# Side-chain choices for an antibody against ClpS

The site on ClpS, the ATP-dependent Clp protease adapter protein, mixes aromatic and aliphatic side chains with charges of both signs. An antibody Fv must cover the oily groups while compensating polar ones for the water they lose. All structures and binding effects here are computed, not measured.

Target sequence: MSEPDHEHSGGTSVAEPVVAPKAVPKTRKQADESTETKRQPPYNVVILNDEEHTFDYVIELLCKLFRHPLATAKELTWRIHLSGRAVVYTTHKELAELKRDQVLAYGPDHRMSVSKGPLGCYIEPAPGG

Starting Fv: VH: QVQLQESGPGLVKPSETLSLTCTVSGFISLTSEFHWVRQAPGKGLEWLGVIDGSGFTLYNTPFTSRLTISVDTSKNQFSLKLSSVTAADTAVYYCARRKNQAFAHWGQGTLVTVSS VL: EIVLTQSPDFQSVTPKEKVTITCRASQSVRTNLHWYQQKPDQSPKLLIKHASELQSGIPSRFSGSGSGTDFTLTINSLEAEDAATYYCQQTQTSQLTFGQGTKLEIK

The two are predicted to dock like this:
């Protein structure tokens, strides 16, 4: 911890990774020495393409978990398929971790018999925030 | 092995609709992705659009008002319609299947000439 | 729109020589850059995917390199059958584009 407080910048729109307040401290008499929690960089939530999930599954996931408008979810779904991956959300680290875990818990695509689990998903620090 | 075959009229009159079909050997799954690419005589390759096995499409922006791509999984076919054609639409039209982000399978192409 | 610019447009080459073709993207495509070979009256053929991955069945004299905006296709000891037009293609965005092509002829 060393570190950091978190700030909410709110949910970030899709298309590009656009880019997001202890313990009662020991009482000290040094007025000017506040521990400034370093701001964490924003984190990207990245979804990976595979051949085991339909467009309907991915669009549903993006709308439900990330609250993307339908048009945005469609464009992101094509971007995942065409580019192999896409950043679908950019936020502070703790929320990004939660969203990644939600994607990984979303389960298989029941529209496809070959689908045995969720889409691949990871988080990464976003460049400059 | 995936095989793709384009078919359709080779001559289309200006202002009419160009219509082509691509027949795919084997099964079209819900996640299969098929593209149309064209090549004017002596020119380079131009991507037109894509469709998946469930019917979701994406078009190259200049074509969005004239282009329709559709799929018929029961016939293992997908098709292209381009309305209001001009001589600038004269080209060899290819269908292609994308795998691992690259176009690994192409049809042999069919020449469509737009002429009075 | 990502514009891909190839160099040279045209090159006359001698068998056994090393040939280098470049592709420059107007903005980063990471490694989502692919190379195709097209012989006269034939469909394009995939050579290299993801900038540097040799497609199955393609001779090892072909190689690719680069990331971001600058990419190179290399033919390391040209064969006569390599006379063709070569295209780069990006799949970084939802609007796919090809380079204008590089034509190789045998001297």
């Amino acid at each position: 911890m060393s570190e950091p407080d978190h700030e909410h910048s709110g949910g970030t729109s899709v298309a590009e990774p656009v880019v997001a307040p202890k313990a009662v401290p020991k009482t000290r008499k040094q007025a000017d020495e506040s521990t400034e929690t370093k701001r964490q960089p924003p984190y990207n939530v990245v979804i990976l393409n595979d051949e085991e999930h339909t467009f309907d599954y991915v669009i549903e996931l993006l709308c439900k978990l990330f609250r993307h408008p339908l048009a945005t979810a469609k464009e992101l779904t094509w971007r995942i398929h065409l580019s192999g991956r896409a950043v679908v959300y950019t936020t502070h680290k703790e929320l990004a971790e939660l969203k990644r875990d939600q994607v990984l818990a979303y389960g298989p695509d029941h529209r496809m018999s070959v689908s045995k689990g969720p889409l691949g998903c990871y988080i990464e620090p976003a460049p400059g925030g | 092995q995936v095989q793709l075959q384009e078919s359709g009229p080779g001559l289309v009159k200006p202002s009419e609709t160009l219509s082509l079909t691509c027949t795919v050997s084997g099964f079209i799954s819900l996640t299969s992705e098929f593209h149309w690419v064209r090549q004017a005589p002596g020119k380079g390759l131009e991507w037109l659009g894509v469709i998946d096995g469930s019917g979701f499409t994406l078009y190259n922006t200049p074509f969005t008002s004239r282009l329709t791509i559709s799929v018929d999984t029961s016939k293992n076919q997908f098709s292209l319609k381009l309305s209001s054609v001009t001589a600038a639409d004269t080209a060899v039209y290819y269908c292609a299947r994308r795998k691992n982000q690259a176009f690994a399978h192409w049809g042999q192409g069919t020449l469509v000439t737009v002429s009075s | 729109e990502i514009v891909l610019t190839q160099s040279p447009d045209f090159q006359s080459v001698t068998p056994k020589e090393k040939v280098t073709i470049t592709c420059r993207a107007s903005q980063s495509v990471r490694t989502n850059l692919h190379w195709y070979q097209q012989k006269p009256d034939q469909s394009p053929k995939l050579l290299i995917k993801h900038a540097s991955e040799l497609q199955s069945g393609i001779p090892s004299r072909f190689s690719g390199s680069g990331s971001g905006t600058d990419f190179t296709l290399t033919i390391n000891s040209l064969e006569a059958e390599d006379a063709a037009t070569y295209y780069c293609q990006q799949t970084q965005t939802s609007q796919l584009t090809f380079g204008q092509g590089t034509k190789l002829e045998i001297k």

Numbering is sequential along each chain. Each candidate is compared with the parent sequence, the best design so far.

## Heavy-chain F56Y + R98Q

Problem: Heavy-chain Phe56 rests against target Phe55, Asp56 and Ile59; heavy-chain Arg98 touches target His81 and Leu82, hydrogen-bonding the former's backbone. How would F56Y + R98Q change engagement?

Solution: It greatly weakens predicted engagement, so the parent sequence stays. No reliable pose emerges to explain why.

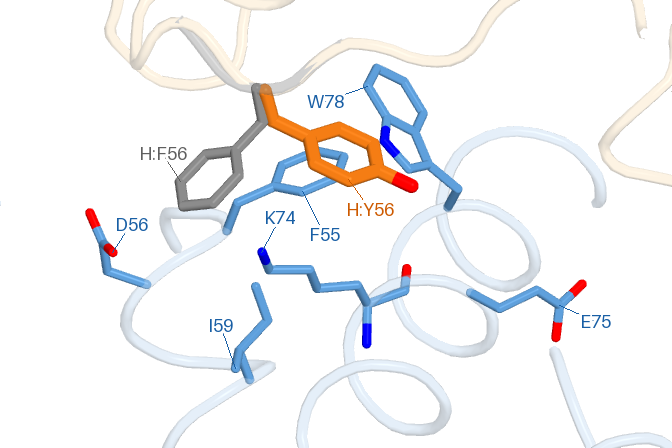
Heavy-chain F56Y is overlaid on the parent pose, old side chain gray and new orange, with target Phe55, Asp56 and Ile59 in blue. Each close-up shows one of several predicted models, with close polar atoms joined by dashes; only those that persist from model to model count as bonds in the text.

## Heavy-chain S54Q + F56Y

Problem: Heavy-chain Ser54 has no stable contact, while heavy-chain Phe56 meets target Phe55, Asp56 and Ile59. What is the binding consequence of S54Q + F56Y?

Solution: Greatly enhanced predicted binding; both replacements carry forward. In a shifted pose, both new side chains hydrogen-bond target Asp56. The glutamine also bonds the target's Phe55 and Asp56 backbone, and the tyrosine reaches target Lys74. Together they probably satisfy this polar patch better.

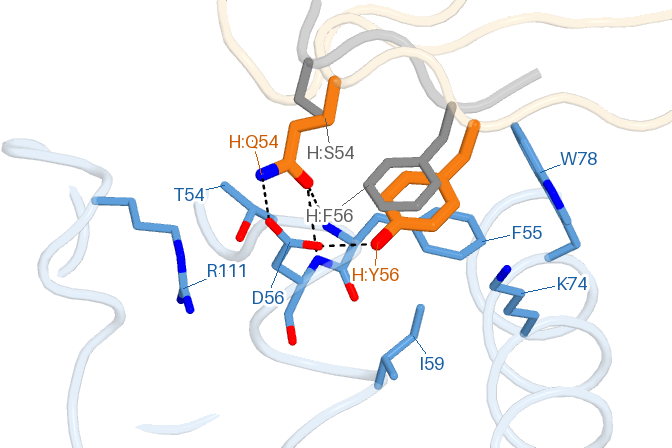
Heavy-chain S54Q + F56Y appears with target Thr54, Phe55 and Asp56.

## Heavy-chain E33I + light-chain S94N

Problem: Heavy-chain Glu33 touches target Trp78; light-chain Ser94 grazes target Glu75, Trp78, Arg79 and Leu82. Will E33I + S94N let the binder engage more strongly?

Solution: Yes, more strongly in the prediction, and both are kept. The isoleucine meets target Trp78 and His81. The asparagine lies against target Trp78 and Arg79 and hydrogen-bonds the Glu75 and Arg79 backbone. Either these bonds or removing a charge beside the indole may help.

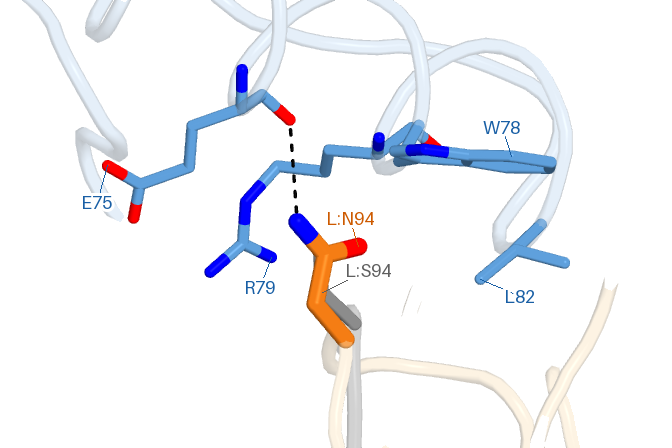
Light-chain S94N appears with target Glu75, Trp78 and Arg79.

## Light-chain Q92Y + N94D

Problem: Light-chain Gln92 skims target Arg79 and Ser83; light-chain Asn94 bonds the target backbone at Glu75 and Arg79. How would Q92Y + N94D change engagement?

Solution: It sharply weakens predicted engagement and is dropped. The pose is uncertain, but aspartate lacks asparagine's hydrogen-bond donor and might repel target Glu75.

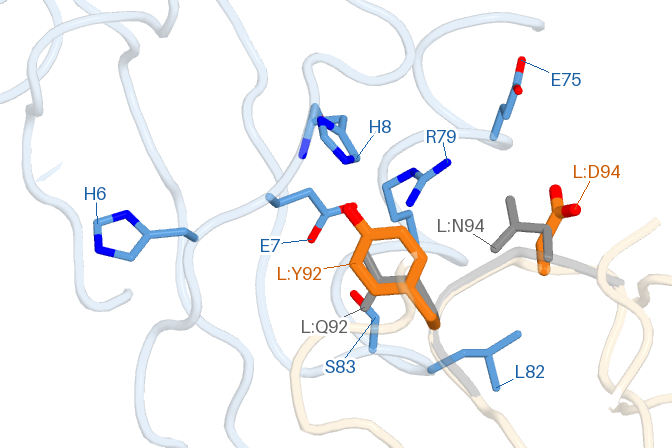
Light-chain Q92Y + N94D is overlaid on the parent pose with target Glu75, Arg79 and Ser83.

## Heavy-chain Q54Y + light-chain T31N

Problem: Heavy-chain Gln54 bonds target Phe55 and Asp56; light-chain Thr31 lacks a steady partner. What is the binding consequence of Q54Y + T31N?

Solution: Greatly reduced predicted binding; neither is kept. The tyrosine bonds target Asp56 but loses the backbone bonds, while the asparagine stays unengaged. The ring's bulk may drive the accompanying pose shift, which costs contacts with target Glu51 and Met112.

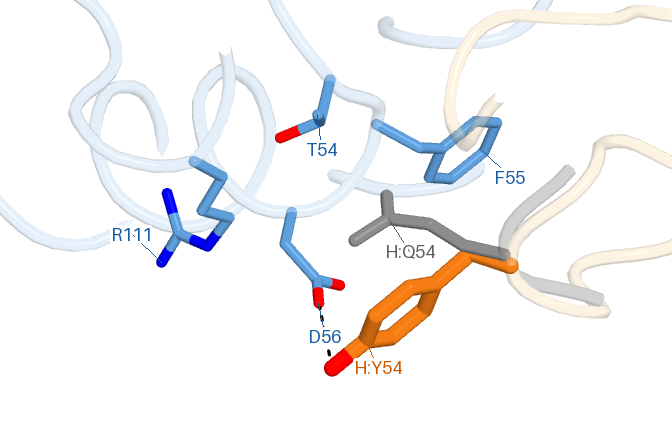
Heavy-chain Q54Y appears with target Thr54, Phe55 and Asp56.

## Heavy-chain H35W + light-chain R30N

Problem: Heavy-chain His35 brushes target Leu82; light-chain Arg30 lies against the like-charged target Arg85. Will H35W + R30N let the binder engage more strongly?

Solution: No, about as strongly in the model, so the parent sequence stays. Neither new residue makes steady contact, and heavy-chain Gln101 loses contacts with target His81, Ser83 and Gly84, perhaps offsetting the relieved repulsion.

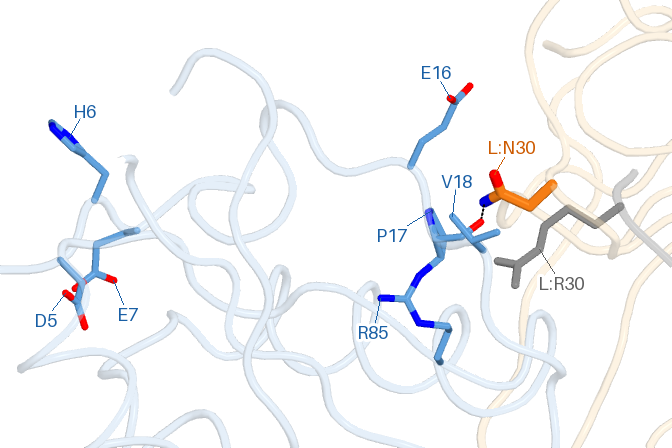
Light-chain R30N appears with target Arg85.

## Heavy-chain T57M + light-chain T31K

Problem: The backbone of heavy-chain Thr57 hydrogen-bonds target Trp78; light-chain Thr31 has no lasting contact. How would T57M + T31K change engagement?

Solution: It greatly weakens predicted engagement and is discarded. Without a dependable pose, contacts cannot explain the loss.

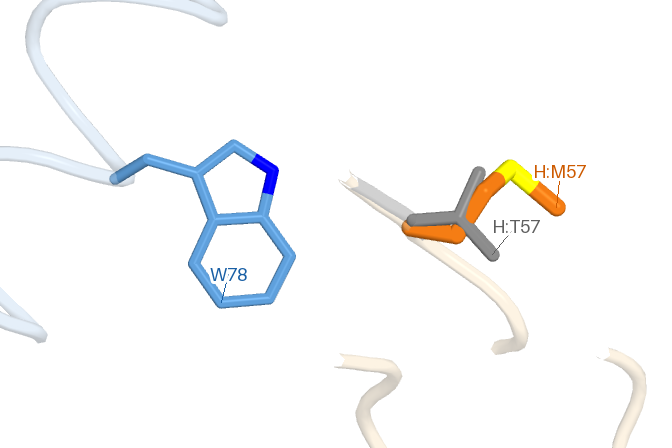
Heavy-chain T57M is overlaid on the parent pose with target Trp78.

## Heavy-chain I33T + Y56A

Problem: Heavy-chain Ile33 touches target Trp78 and His81; heavy-chain Tyr56 covers target Phe55, Asp56, Ile59 and Lys74. What is the binding consequence of I33T + Y56A?

Solution: Greatly reduced predicted binding; the parent sequence stays. The threonine keeps both contacts and bonds target His81, but the alanine merely grazes target Trp78 and the pose shifts. Losing the ring is the likelier cause, though it is not isolated.

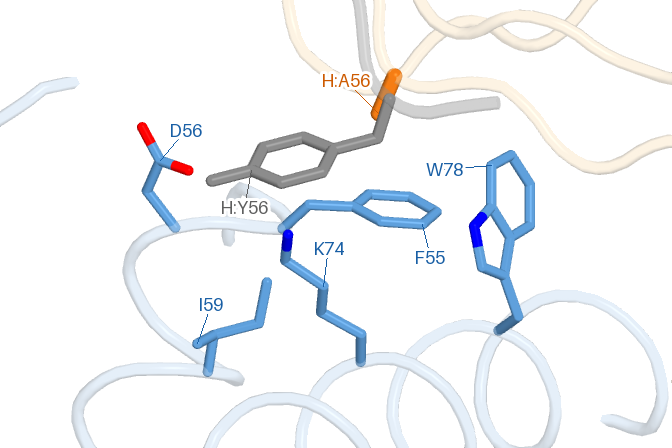
Heavy-chain Y56A appears with target Phe55, Asp56, Ile59 and Lys74.

## Heavy-chain D52Y + light-chain R30D

Problem: Heavy-chain Asp52 touches target Phe55; light-chain Arg30 adjoins target Arg85. Will D52Y + R30D let the binder engage more strongly?

Solution: No, far less strongly by prediction, and neither is kept. The tyrosine bonds the target's His53 backbone and meets Thr54, Phe55, Trp78 and His81; the new aspartate finds no partner. Heavy-chain Ile33 loses target Trp78, suggesting that the ring crowds its neighbours.

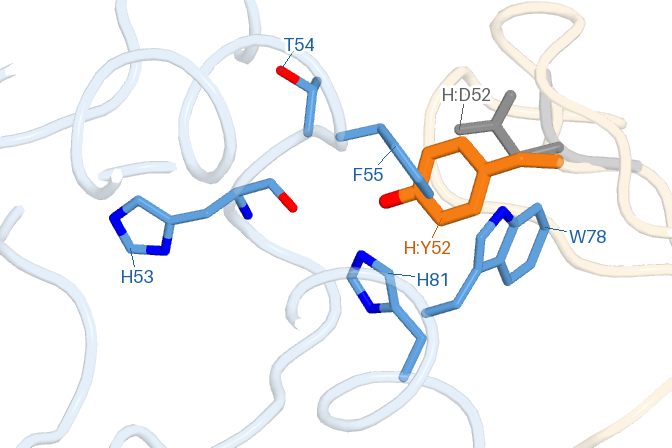
Heavy-chain D52Y appears with target His53, Phe55, Trp78 and His81.

## Heavy-chain R98Q + light-chain T91Y

Problem: Heavy-chain Arg98 and light-chain Thr91 bond the target backbone at His81 and Leu82, respectively. How would R98Q + T91Y change engagement?

Solution: It strengthens predicted engagement, and both carry forward. The glutamine keeps the bond without a charge. The tyrosine leans on target Ser83, which now bonds the backbone of light-chain Tyr91 and Gln92 while losing contacts with light-chain Asn32. Either replacement could supply the gain.

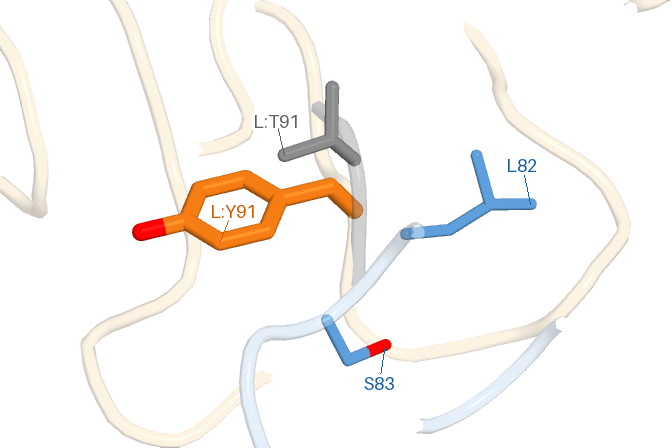
Light-chain T91Y appears with target Leu82 and Ser83.

## Heavy-chain I33Y + V50Y

Problem: Heavy-chain Ile33 and Val50 rest on target His81 and Trp78, respectively. What is the binding consequence of I33Y + V50Y?

Solution: Greatly reduced predicted binding; the candidate is dropped. No trustworthy pose results, possibly because two rings overfill a space suited to smaller side chains.

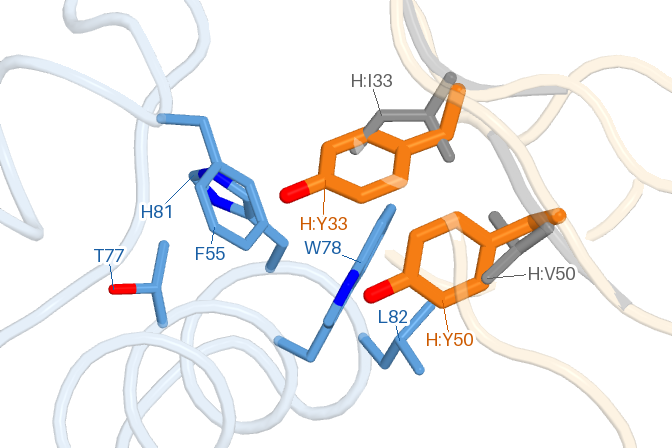
Heavy-chain I33Y + V50Y is overlaid on the parent pose with target Trp78 and His81.

## Heavy-chain K99G + light-chain Y91T

Problem: Heavy-chain Lys99 forms a salt bridge with target Glu51; light-chain Tyr91 contacts target Ser83. Will K99G + Y91T let the binder engage more strongly?

Solution: No, about as strongly in the model; the parent sequence stays. The pose shifts and the bridge disappears. The threonine bonds the target's Leu82 backbone and light-chain Asn32 regains target Ser83, which may compensate.

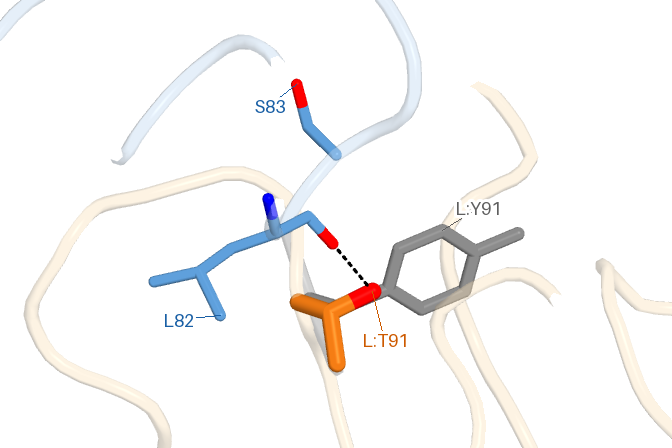
Light-chain Y91T appears with target Leu82 and Ser83.

## Light-chain R30Y + Y91S

Problem: Light-chain Arg30 sits near target Arg85, and light-chain Tyr91 against target Ser83. How would R30Y + Y91S change engagement?

Solution: It leaves predicted engagement about unchanged and is not kept. The new tyrosine has no steady contact, while the serine bonds the target backbone at Leu82 and Ser83, apparently a comparable arrangement.

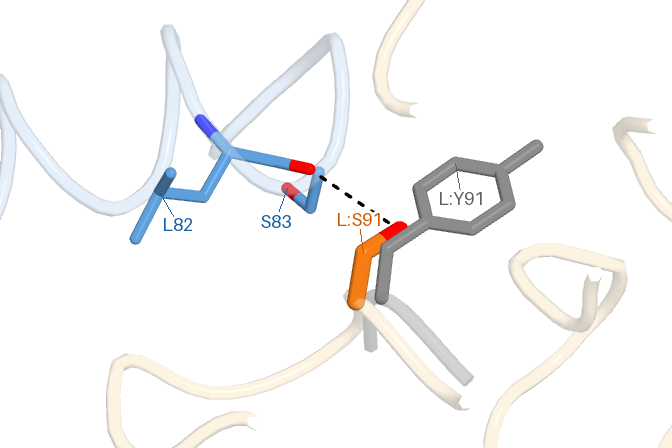
Light-chain Y91S appears with target Leu82 and Ser83.

## Light-chain T31S + Q92Y

Problem: Light-chain Thr31 is unengaged; the backbone of light-chain Gln92 bonds target Ser83. What is the binding consequence of T31S + Q92Y?

Solution: Essentially unaltered predicted binding; the parent sequence stays. The new serine remains unengaged and the tyrosine keeps the bond, presumably because it requires only backbone atoms.

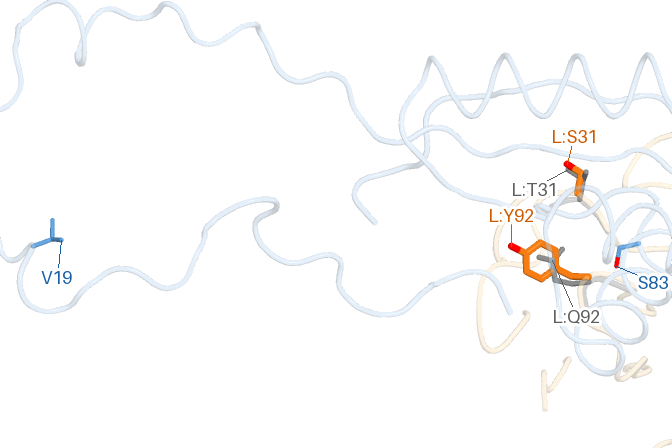
Light-chain T31S + Q92Y appears with target Val19 and Ser83.

## Heavy-chain Q98L + light-chain T93N

Problem: Heavy-chain Gln98 bonds the target's His81 backbone; light-chain Thr93 skims target Ser83. Will Q98L + T93N let the binder engage more strongly?

Solution: No, less strongly by prediction; neither is kept. The leucine touches target Leu82 but cannot make the bond, and the asparagine only brushes target Arg79. Light-chain Gln92 also loses its bond to target Ser83, so polar losses may outweigh added packing.

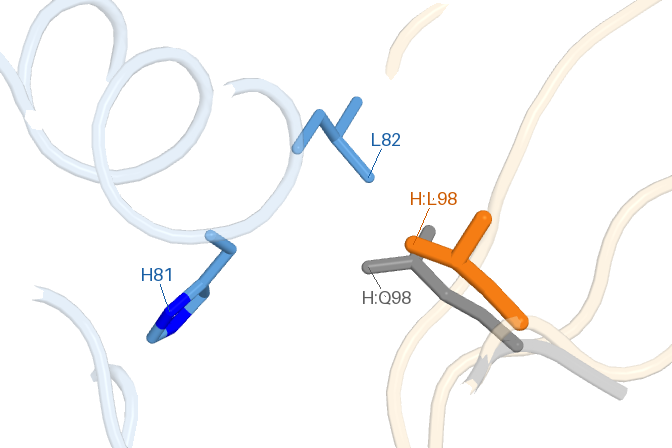
Heavy-chain Q98L appears with target His81 and Leu82.

## Heavy-chain Q54S + light-chain Y91T

Problem: Heavy-chain Gln54 bonds target Phe55 and Asp56; light-chain Tyr91 contacts target Ser83. How would Q54S + Y91T change engagement?

Solution: It leaves predicted engagement about unchanged; the parent sequence stays. The serine loses contact as the pose shifts. Light-chain Thr91 and Leu96 engage target Leu82, and light-chain Asn32 regains target Ser83, possibly balancing the loss.

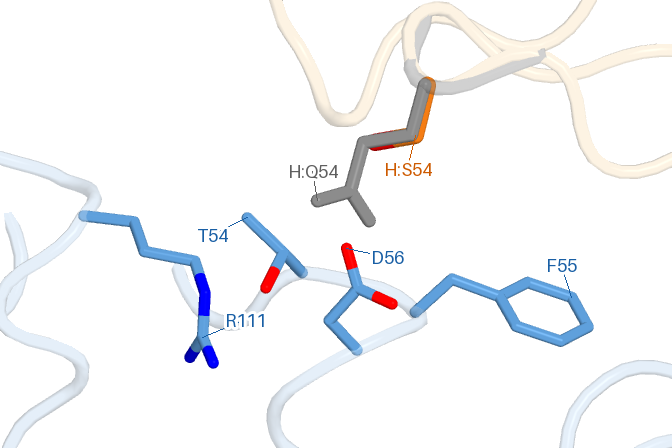
Heavy-chain Q54S appears with target Thr54, Phe55 and Asp56.

## Light-chain R30K + N32D

Problem: Light-chain Arg30 lies near target Arg85; light-chain Asn32 grazes target Ser83. What is the binding consequence of R30K + N32D?

Solution: Essentially unaltered predicted binding; neither is kept. The aspartate forms a salt bridge with target Arg85, while the lysine preserves the like-charge pairing. The cost of shedding water may cancel the bridge's benefit.

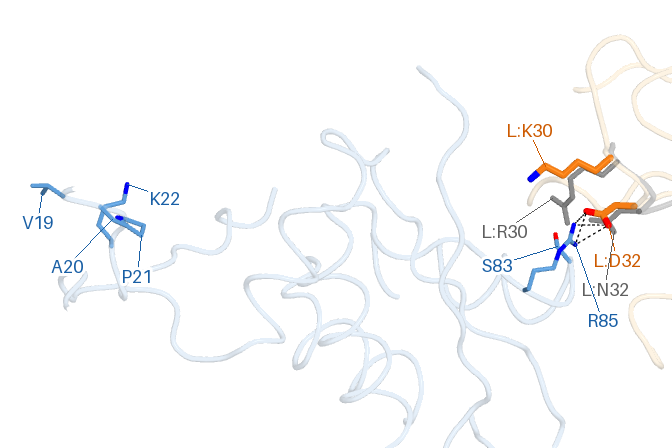
Light-chain R30K + N32D appears with target Ser83 and Arg85.

## What ClpS wants from a binder

The best design carries heavy-chain E33I + S54Q + F56Y + R98Q and light-chain T91Y + S94N. Its interface is confidently modelled, and its predicted binding far exceeds that of the start.

Final Fv: VH: QVQLQESGPGLVKPSETLSLTCTVSGFISLTSIFHWVRQAPGKGLEWLGVIDGQGYTLYNTPFTSRLTISVDTSKNQFSLKLSSVTAADTAVYYCARQKNQAFAHWGQGTLVTVSS VL: EIVLTQSPDFQSVTPKEKVTITCRASQSVRTNLHWYQQKPDQSPKLLIKHASELQSGIPSRFSGSGSGTDFTLTINSLEAEDAATYYCQQYQTNQLTFGQGTKLEIK

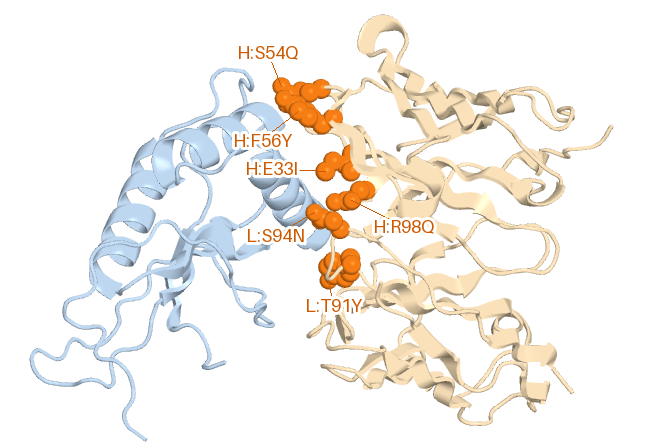
The final complex shows the target in pale blue and the binder in pale orange, with side chains that differ from the start as orange spheres.

On the heavy chain, the predictions favor an aromatic ring at 56 over target Phe55 and Ile59, with tyrosine there and glutamine at 54 bonding target Asp56. They favor compact aliphatic residues at 33 and 50 against target His81 and Trp78, and a donor at 98 for the His81 backbone. On the light chain, they favor a neutral amide at 94, while 30, 91 and 92 appear more permissive.

The predictions disfavor candidates with tyrosine at heavy-chain 33, 50, 52 or 54, alanine at heavy-chain 56, leucine at heavy-chain 98, aspartate at light-chain 94, or heavy-chain T57M + light-chain T31K. All replacements come in pairs, so these preferences are inferences, and context matters: heavy-chain F56Y + R98Q greatly lowers predicted binding in the starting Fv, yet both belong to the best design.